The binder covered a patch of the bacterial divalent-cation tolerance protein CutA made up of a helix with both acidic and nonpolar side chains, the end of a second helix, and neighbouring loops and strands.

Target sequence: MSHSTRMLFCTCGDEQEASALAHYLIEEKLAACVNIIPKVQSVYEWNGKVESDTELLLIIKTSKLKLQSLKDAIKQKHSYDSPELISFKIDDGLPEYLSWIEAQTK

The starting design was an 86-residue minibinder with two helices joined by a loop: GKLEEAERQSRRAIFEIAFLTRKIKRFEKLMGKLRAVLEAGPGAPDYDEAVEDLISSLEASSRSIEQEKVTVARAIADFERAVAAS

Folding the sequences together gives this model.
């Protein structure tokens, strides 16, 4: 049985924003589950120097059906105008769990 | 029921207000960064690019705030209708 599920990574610089986004996505059935990792160190180059910030990481599980609506919602609601948001196809998993993701986002 | 719907609309309004609040805080941070770049002056590295990027970001942030203000107003109206119906 083939499933069309997606996993997305999104970062937030603020715990209140991360919580608000996660709850919003679940309430709107744009995602089945959101994990919030409260302390992620983001390392990057800025202005010629390597910088480091503390952020939160959202791991979002959804279906292909809701993927575009989810991306649109995050772009509209996120405080950053160009937020980090990338998606991955879920290749495999426990069938009952993958079916649950699809059921929660139909 | 009607009480459950009013509670759902209340949560939606609270979420939208939270989103608006964070967008305003982001705008304030961008203004602070622009002020710092301007005070450092044209001799600072990448001055022109930094100013252009910050202005572009402020314009995008401003549009996002205006859009969210409309959404908050709609969410409050939806909540008020749900309360009146309960």
């Amino acid at each position: 049985m083939s499933h069309s599920t997606r996993m997305l990574f999104c970062t937030c610089g603020d715990e209140q924003e991360a919580s608000a986004l996660a709850h919003y996505l679940i309430e709107e059935k744009l995602a089945a589950c959101v994990n919030i990792i409260p302390k992620v160190q983001s390392v990057y180059e800025w202005n010629g120097k390597v910088e480091s910030d503390t952020e939160l990481l959202l791991i979002i599980k959804t279906s292909k059906l809701k993927l575009q609506s989810l991306k649109d919602a995050i772009k509209q609601k996120h405080s950053y105008d160009s937020p980090e948001l990338i998606s991955f196809k879920i290749d495999d998993g426990l069938p009952e769990y993958l079916s649950w993701i699809e059921a929660q986002t139909k | 029921g009607k009480l459950e719907e009013a509670e759902r609309q209340s949560r939606r309004a609270i979420f939208e207000i939270a989103f608006l609040t964070r967008k305003i805080k982001r705008f304030e941070k961008l203004m602070g960064k622009l002020r710092a770049v301007l005070e450092a002056g044209p001799g600072a590295p990448d001055y022109d690019e930094a100013v252009e990027d910050l202005i572009s970001s402020l314009e995008a942030s401003s549009r996002s705030i205006e859009q969210e203000k409309v959404t908050v107003a709609r969410a409050i109206a939806d909540f008020e209708r749900a309360v009146a119906a309960s």

All effects on binding, like the structures behind them, came from a computational model's assessment of the interface and were not measured. Each round made one or two swaps in the binder and compared the variant with the baseline, the best design up to that point.

## Round 1: P45N+A60H

Pro45, in the binder's loop, had no persistent contact with the target, and Ala60, on helix 2, only grazed target Asp81. The variant ranked about level with the baseline, and neither swap was kept. His60 lay against Asp81, while Asn45 remained unengaged, so the closer contact brought no evident benefit.

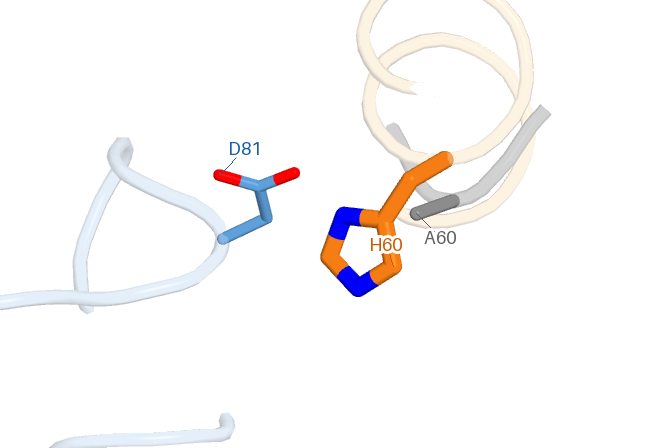
The A60H swap beside target Asp81, with the old side chain gray, the new one orange and target residues blue, as in all close-ups. Here and below, any dashes link polar atoms that lie close in one sampled model; the discussion ignores those that don't recur across predictions.

## Round 2: R12Y+F19L

On binder helix 1, Arg12 formed a salt bridge with target Glu28, and Phe19 nestled among target Ala20, Leu21, Tyr24 and Lys77. This pair ranked worse and was set aside. The complex could not be modelled reliably, leaving the new contacts unknown. Loss of the charge pair, poorer filling of a nonpolar site by leucine, or both could have been responsible.

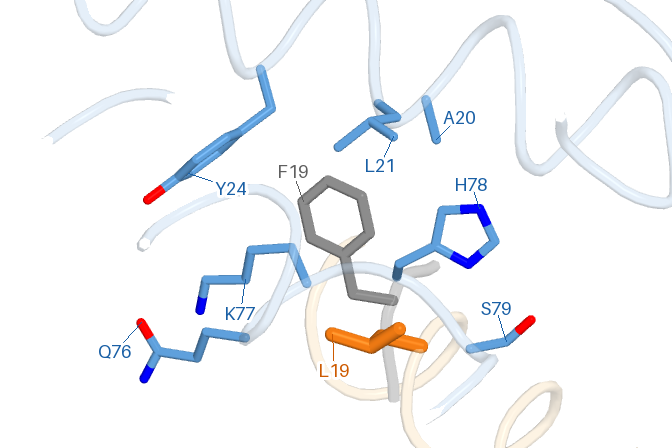
The F19L swap, with target residues including Ala20, Leu21, Tyr24 and Lys77.

## Round 3: R11V+A60L

Arg11, on binder helix 1, was paired with target Glu27, while binder Ala60 sat at the edge of target Asp81. Together the swaps were expected to hurt binding, and the baseline stood. No dependable binding geometry emerged. Valine cannot form a salt bridge, and leucine may have sat poorly beside a carboxylate, but these effects were not separated.

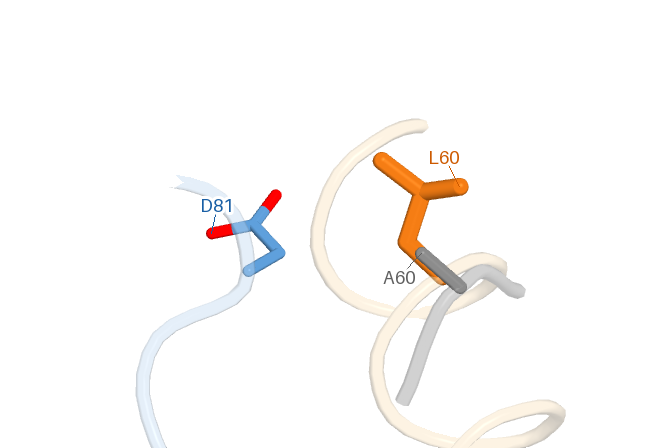
The A60L swap, shown with target Asp81.

## Round 4: F19W

Binder Phe19, which rested against target Ala20, Leu21, Tyr24 and Lys77, was exchanged for a larger aromatic residue. Tryptophan ranked worse, so phenylalanine stayed. The binder's placement on the target became uncertain. Because this swap was made alone, it suggested that the site required a particular size and shape of ring, and that aromatic character was not enough.

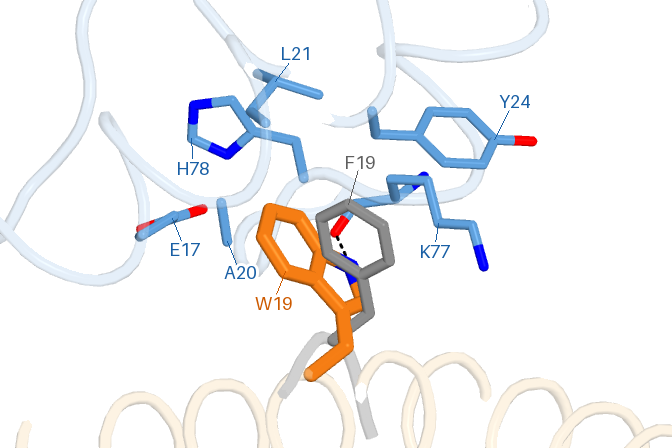
The F19W swap, with target residues including Ala20, Leu21, Tyr24 and Lys77.

## Round 5: R22A

Arg22, on binder helix 1, lay against target Asp14 and Glu17 and made a salt bridge with Asp14. The alanine variant ranked far better and became the baseline.

Ala22 still touched Glu17, and contacts appeared elsewhere: binder Lys23 hydrogen-bonded to the backbone of target Lys77, and binder Ala50 and Leu54 met target Asn47 and Trp46, respectively. The long arginine had probably kept the binder from settling against the target. A salt bridge can cost more than it contributes if the side chain making it does not fit.

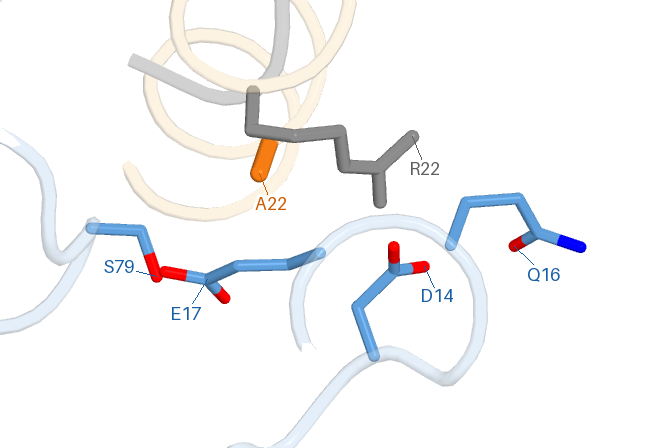
The R22A swap, with target Asp14, Gln16, Glu17 and Ser79.

## Round 6: L54F

Leu54, on binder helix 2, now leaned on Trp46 in a target strand. Phenylalanine at this position was expected to reduce affinity and was not retained. It also lay against Trp46, so the contacts alone did not explain the decline. The rigid ring may have fitted the space less well than the branched leucine.

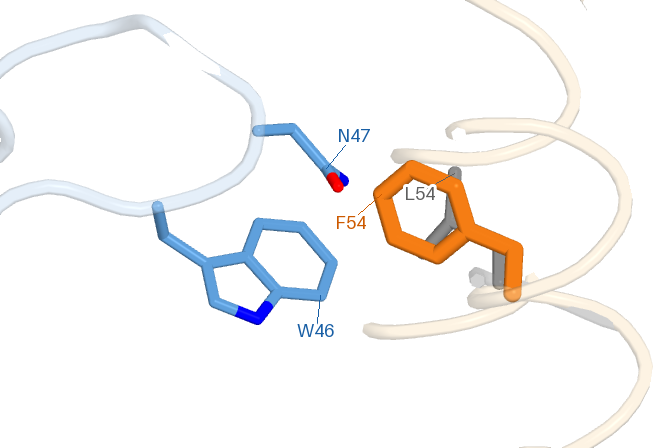
The L54F swap beside target Trp46 and Asn47.

## Round 7: E49D+A60M

On binder helix 2, Glu49 had no stable target partner, whereas Ala60 rested on target Asp81 in this baseline. The combination ranked worse and was dropped. Asp49 remained free and Met60 still met Asp81, offering no clear cause. Bulk at position 60 was an incomplete explanation, since histidine had been tolerated there in the starting design.

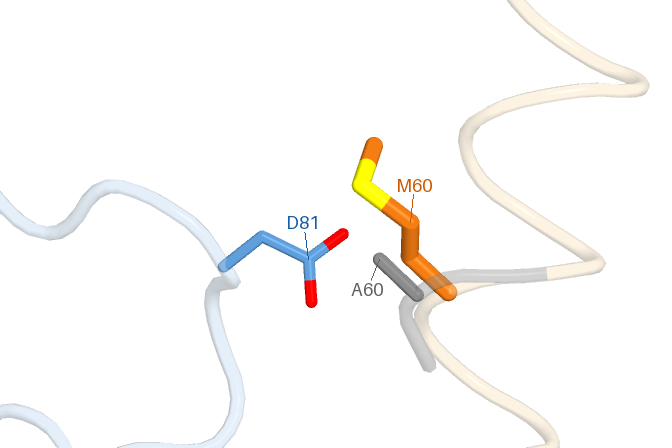
The A60M swap next to target Asp81.

## Round 8: F19Q+L54V

Binder Phe19 occupied the site lined by target Ala20, Leu21, Tyr24 and Lys77, and binder Leu54 contacted target Trp46. With both replaced, the design ranked far worse and was discarded. No trustworthy model of the bound state was obtained. Polar glutamine probably suited the largely nonpolar site poorly, and valine may have been too short to reach Trp46, although the share of each was unknown.

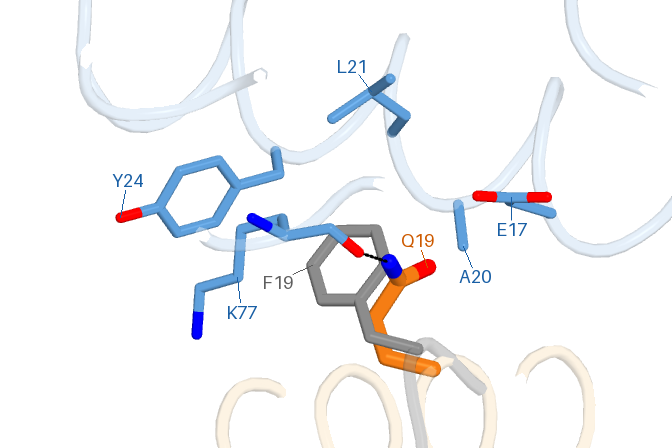
The F19Q swap, with target Glu17, Ala20, Leu21, Tyr24 and Lys77.

## Round 9: K25M+E49I

Lys25, on binder helix 1, made a salt bridge with target Asp14, while binder Glu49 had no lasting contact. These swaps were expected to hurt, and the baseline was unchanged. Met25 only brushed Asp14, Ile49 only brushed target Asn47, and binder Ala50 lost its contact with Asn47. Removing the charge pair was a plausible cause, but isoleucine could also have disturbed the fit.

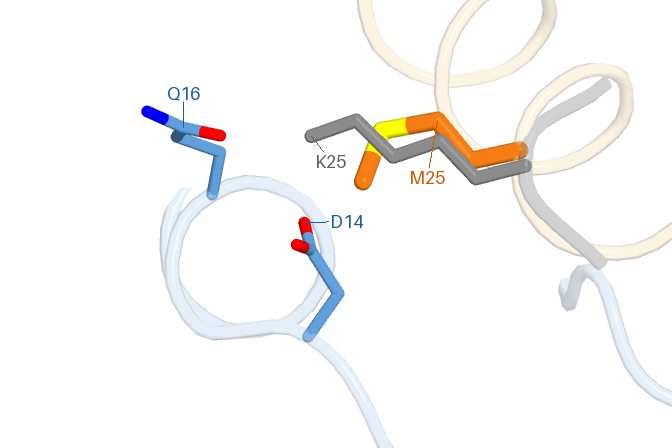
The K25M swap near target Asp14 and Gln16.

## Round 10: D53L

Asp53 of the binder, on helix 2, made no consistent contact with the target. Leucine left the ranking essentially unchanged and was not adopted. It found no partner either, and the contact between binder Ala50 and target Asn47 disappeared, suggesting that this contact mattered little on its own.

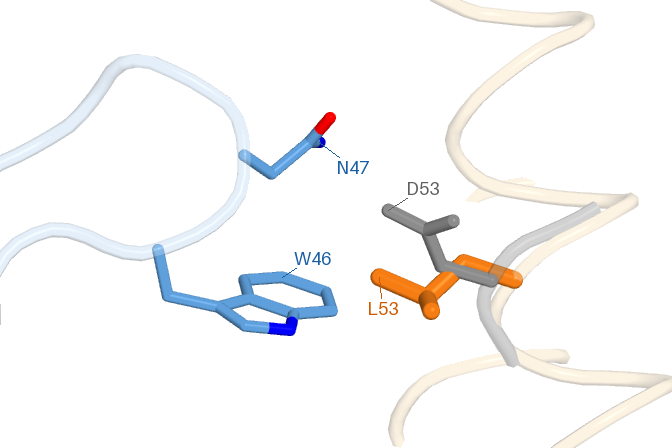
The binder's D53L swap, with target Trp46 and Asn47.

## Round 11: K29M+E49G

Lys29, on binder helix 1, lightly touched Asp53 of the target, and binder Glu49 lacked a regular partner. Little effect on affinity was predicted, so the baseline remained. Neither Met29 nor Gly49 engaged the target steadily, consistent with both positions being peripheral.

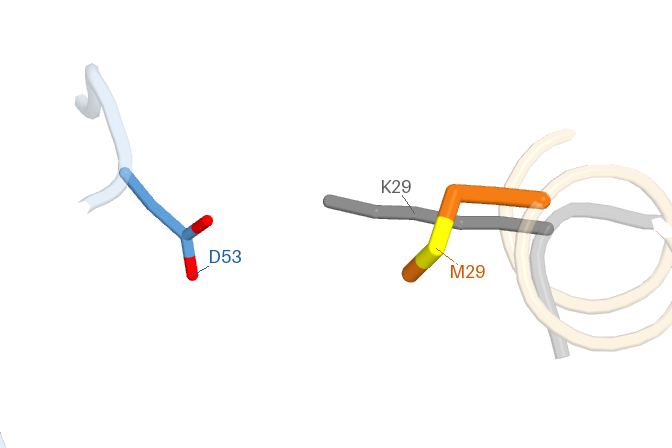
The K29M swap, shown with target Asp53.

## Round 12: F15R

Phe15, on binder helix 1, lay across target His23, Tyr24 and Glu27. Arginine ranked about the same and was not carried forward. Arg15 contacted target Ala20 and Tyr24 and formed a salt bridge with Glu27, but binder Arg12 lost its bridge to target Glu28. The gain and the loss may have roughly cancelled.

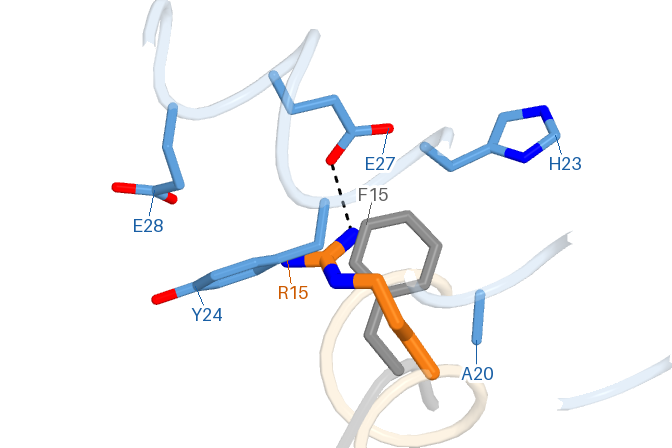
The F15R swap, with target Ala20, His23, Tyr24, Glu27 and Glu28.

## Round 13: R11L+L54Y

Binder Arg11 formed a charge pair with target Glu27, and binder Leu54 sat against target Trp46. The variant ranked worse, and both original residues stayed. Leu11 had no steady partner, and binder Phe15 lost contact with target Tyr24. Tyr54 kept the contact with Trp46 and added a hydrogen bond to it. Either swap could have hurt, the first by removing a salt bridge and the second by introducing a ring, as L54F had done.

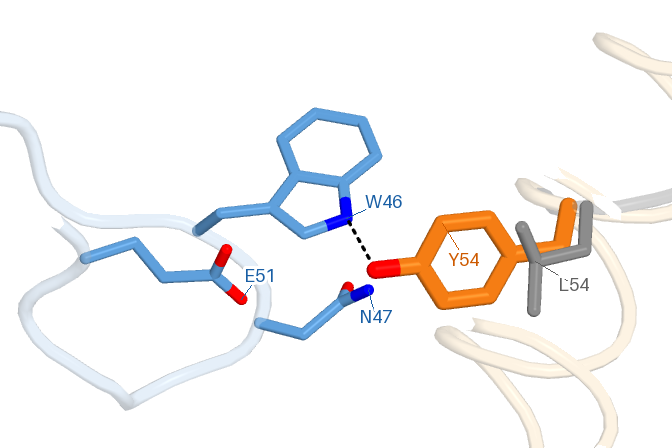
The L54Y swap, with target Trp46, Asn47 and Glu51.

## Round 14: F15Y+T71D

Binder Phe15 covered target His23, Tyr24 and Glu27, while Thr71, on binder helix 2, just reached target Gln76 and Lys77. The pair was expected to enhance affinity, and both swaps entered the baseline.

Tyr15 preserved the ring's contacts, extended them to target Ala20 and hydrogen-bonded to Glu27. Asp71 formed a salt bridge with Lys77, although binder Lys23 lost its hydrogen bonds to the backbone of target Lys77 and His78. Both new side chains complemented a charged target residue, so either or both may have produced the gain.

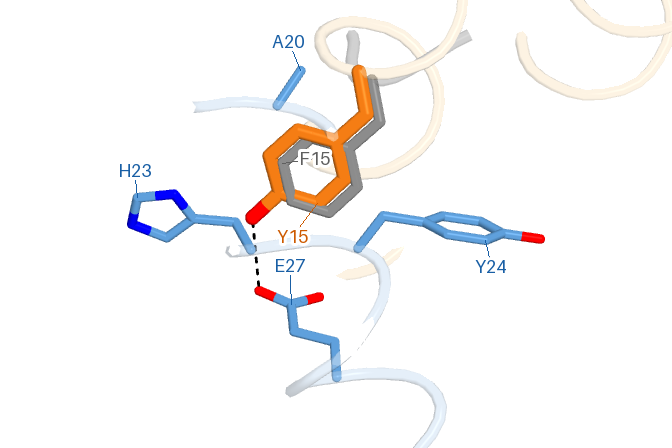
The F15Y swap, with target Ala20, His23, Tyr24 and Glu27.

## Round 15: A18T

Ala18, on binder helix 1, made glancing contact with target Gln16 and Ala20. Threonine was expected to neither help nor hurt, and alanine was kept. Thr18 sat more closely against both residues, but a salt bridge that binder Lys29 made with target Asp53 in this baseline was lost. There seemed to be room for a slightly larger side chain, with no net reward.

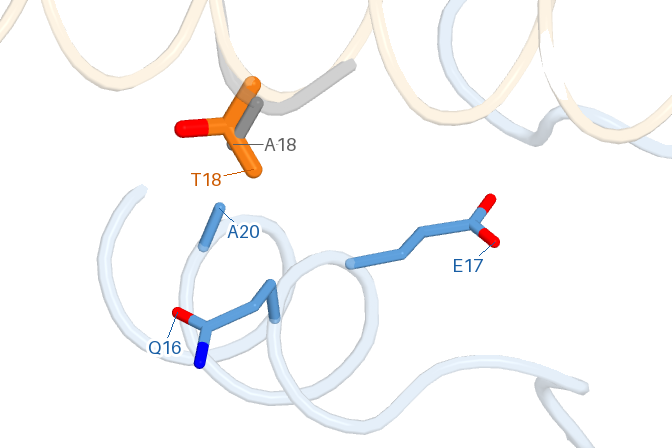
The A18T swap near target Gln16, Glu17 and Ala20.

## Round 16: R26Y+D46F

Arg26, on binder helix 1, lay along target Ser79 and Tyr80, and Asp46, in the binder's loop, skimmed target Asn47 and Gly48. This variant ranked better and replaced the baseline.

Tyr26 retained the contacts with Ser79 and Tyr80 and hydrogen-bonded to target Asp81, while Phe46 settled onto Asn47 and Gly48. Binder Ser57 also gained a hydrogen bond to Asp81, and binder Ala60 lost its contact there. The rings probably covered these target loops more fully, though neither swap was tested alone.

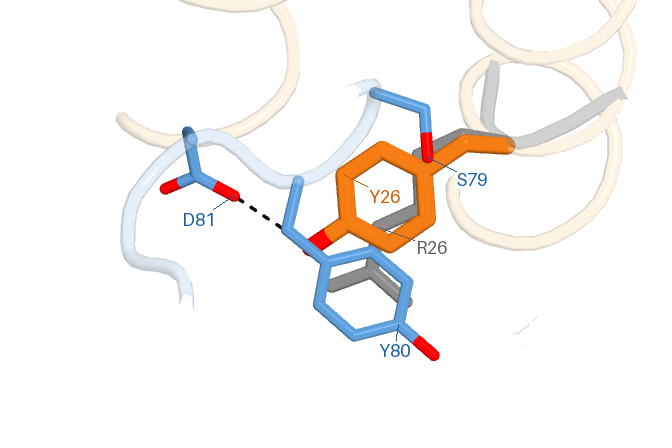
The R26Y swap, with target Ser79, Tyr80 and Asp81.

## Final design and target preferences

The best design carried F15Y+R22A+R26Y+D46F+T71D. It ranked far better than the start, and its interface was predicted with confidence.

Final sequence: GKLEEAERQSRRAIYEIAFLTAKIKYFEKLMGKLRAVLEAGPGAPFYDEAVEDLISSLEASSRSIEQEKVDVARAIADFERAVAAS

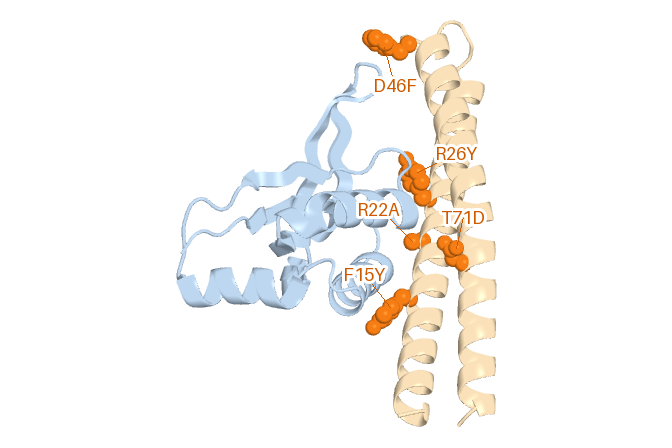
The whole final complex, with the target pale blue, the binder pale orange and side chains that differ from the start as orange spheres.

The predictions favored an interface centred on binder helix 1, with Phe19 set among target Ala20, Leu21, Tyr24 and Lys77. A small residue at binder position 22 gave the clearest single gain. Position 15 accepted a ring or arginine against the target helix, and the best design used tyrosines there and at position 26 to combine surface coverage with hydrogen bonds to target Glu27 and Asp81. Beyond helix 1, leucine was preferred at binder position 54 against target Trp46, and binder Phe46 covered the adjoining target loop. Support for Tyr15, Tyr26, Phe46 and Asp71 came only from paired swaps.

Around this core, the favored design matched the target's charges: binder Arg11, Arg12 and Lys25 faced target Glu27, Glu28 and Asp14, and binder Glu16, Glu68 and Asp71 surrounded target Lys77. The predictions argued against arginine at binder position 22, tryptophan at 19 and phenylalanine at 54. Less directly, paired swaps also argued against the other replacements tried for Phe19 and Leu54, against leucine or methionine at position 60, and against removing the positive charge at position 11, 12 or 25.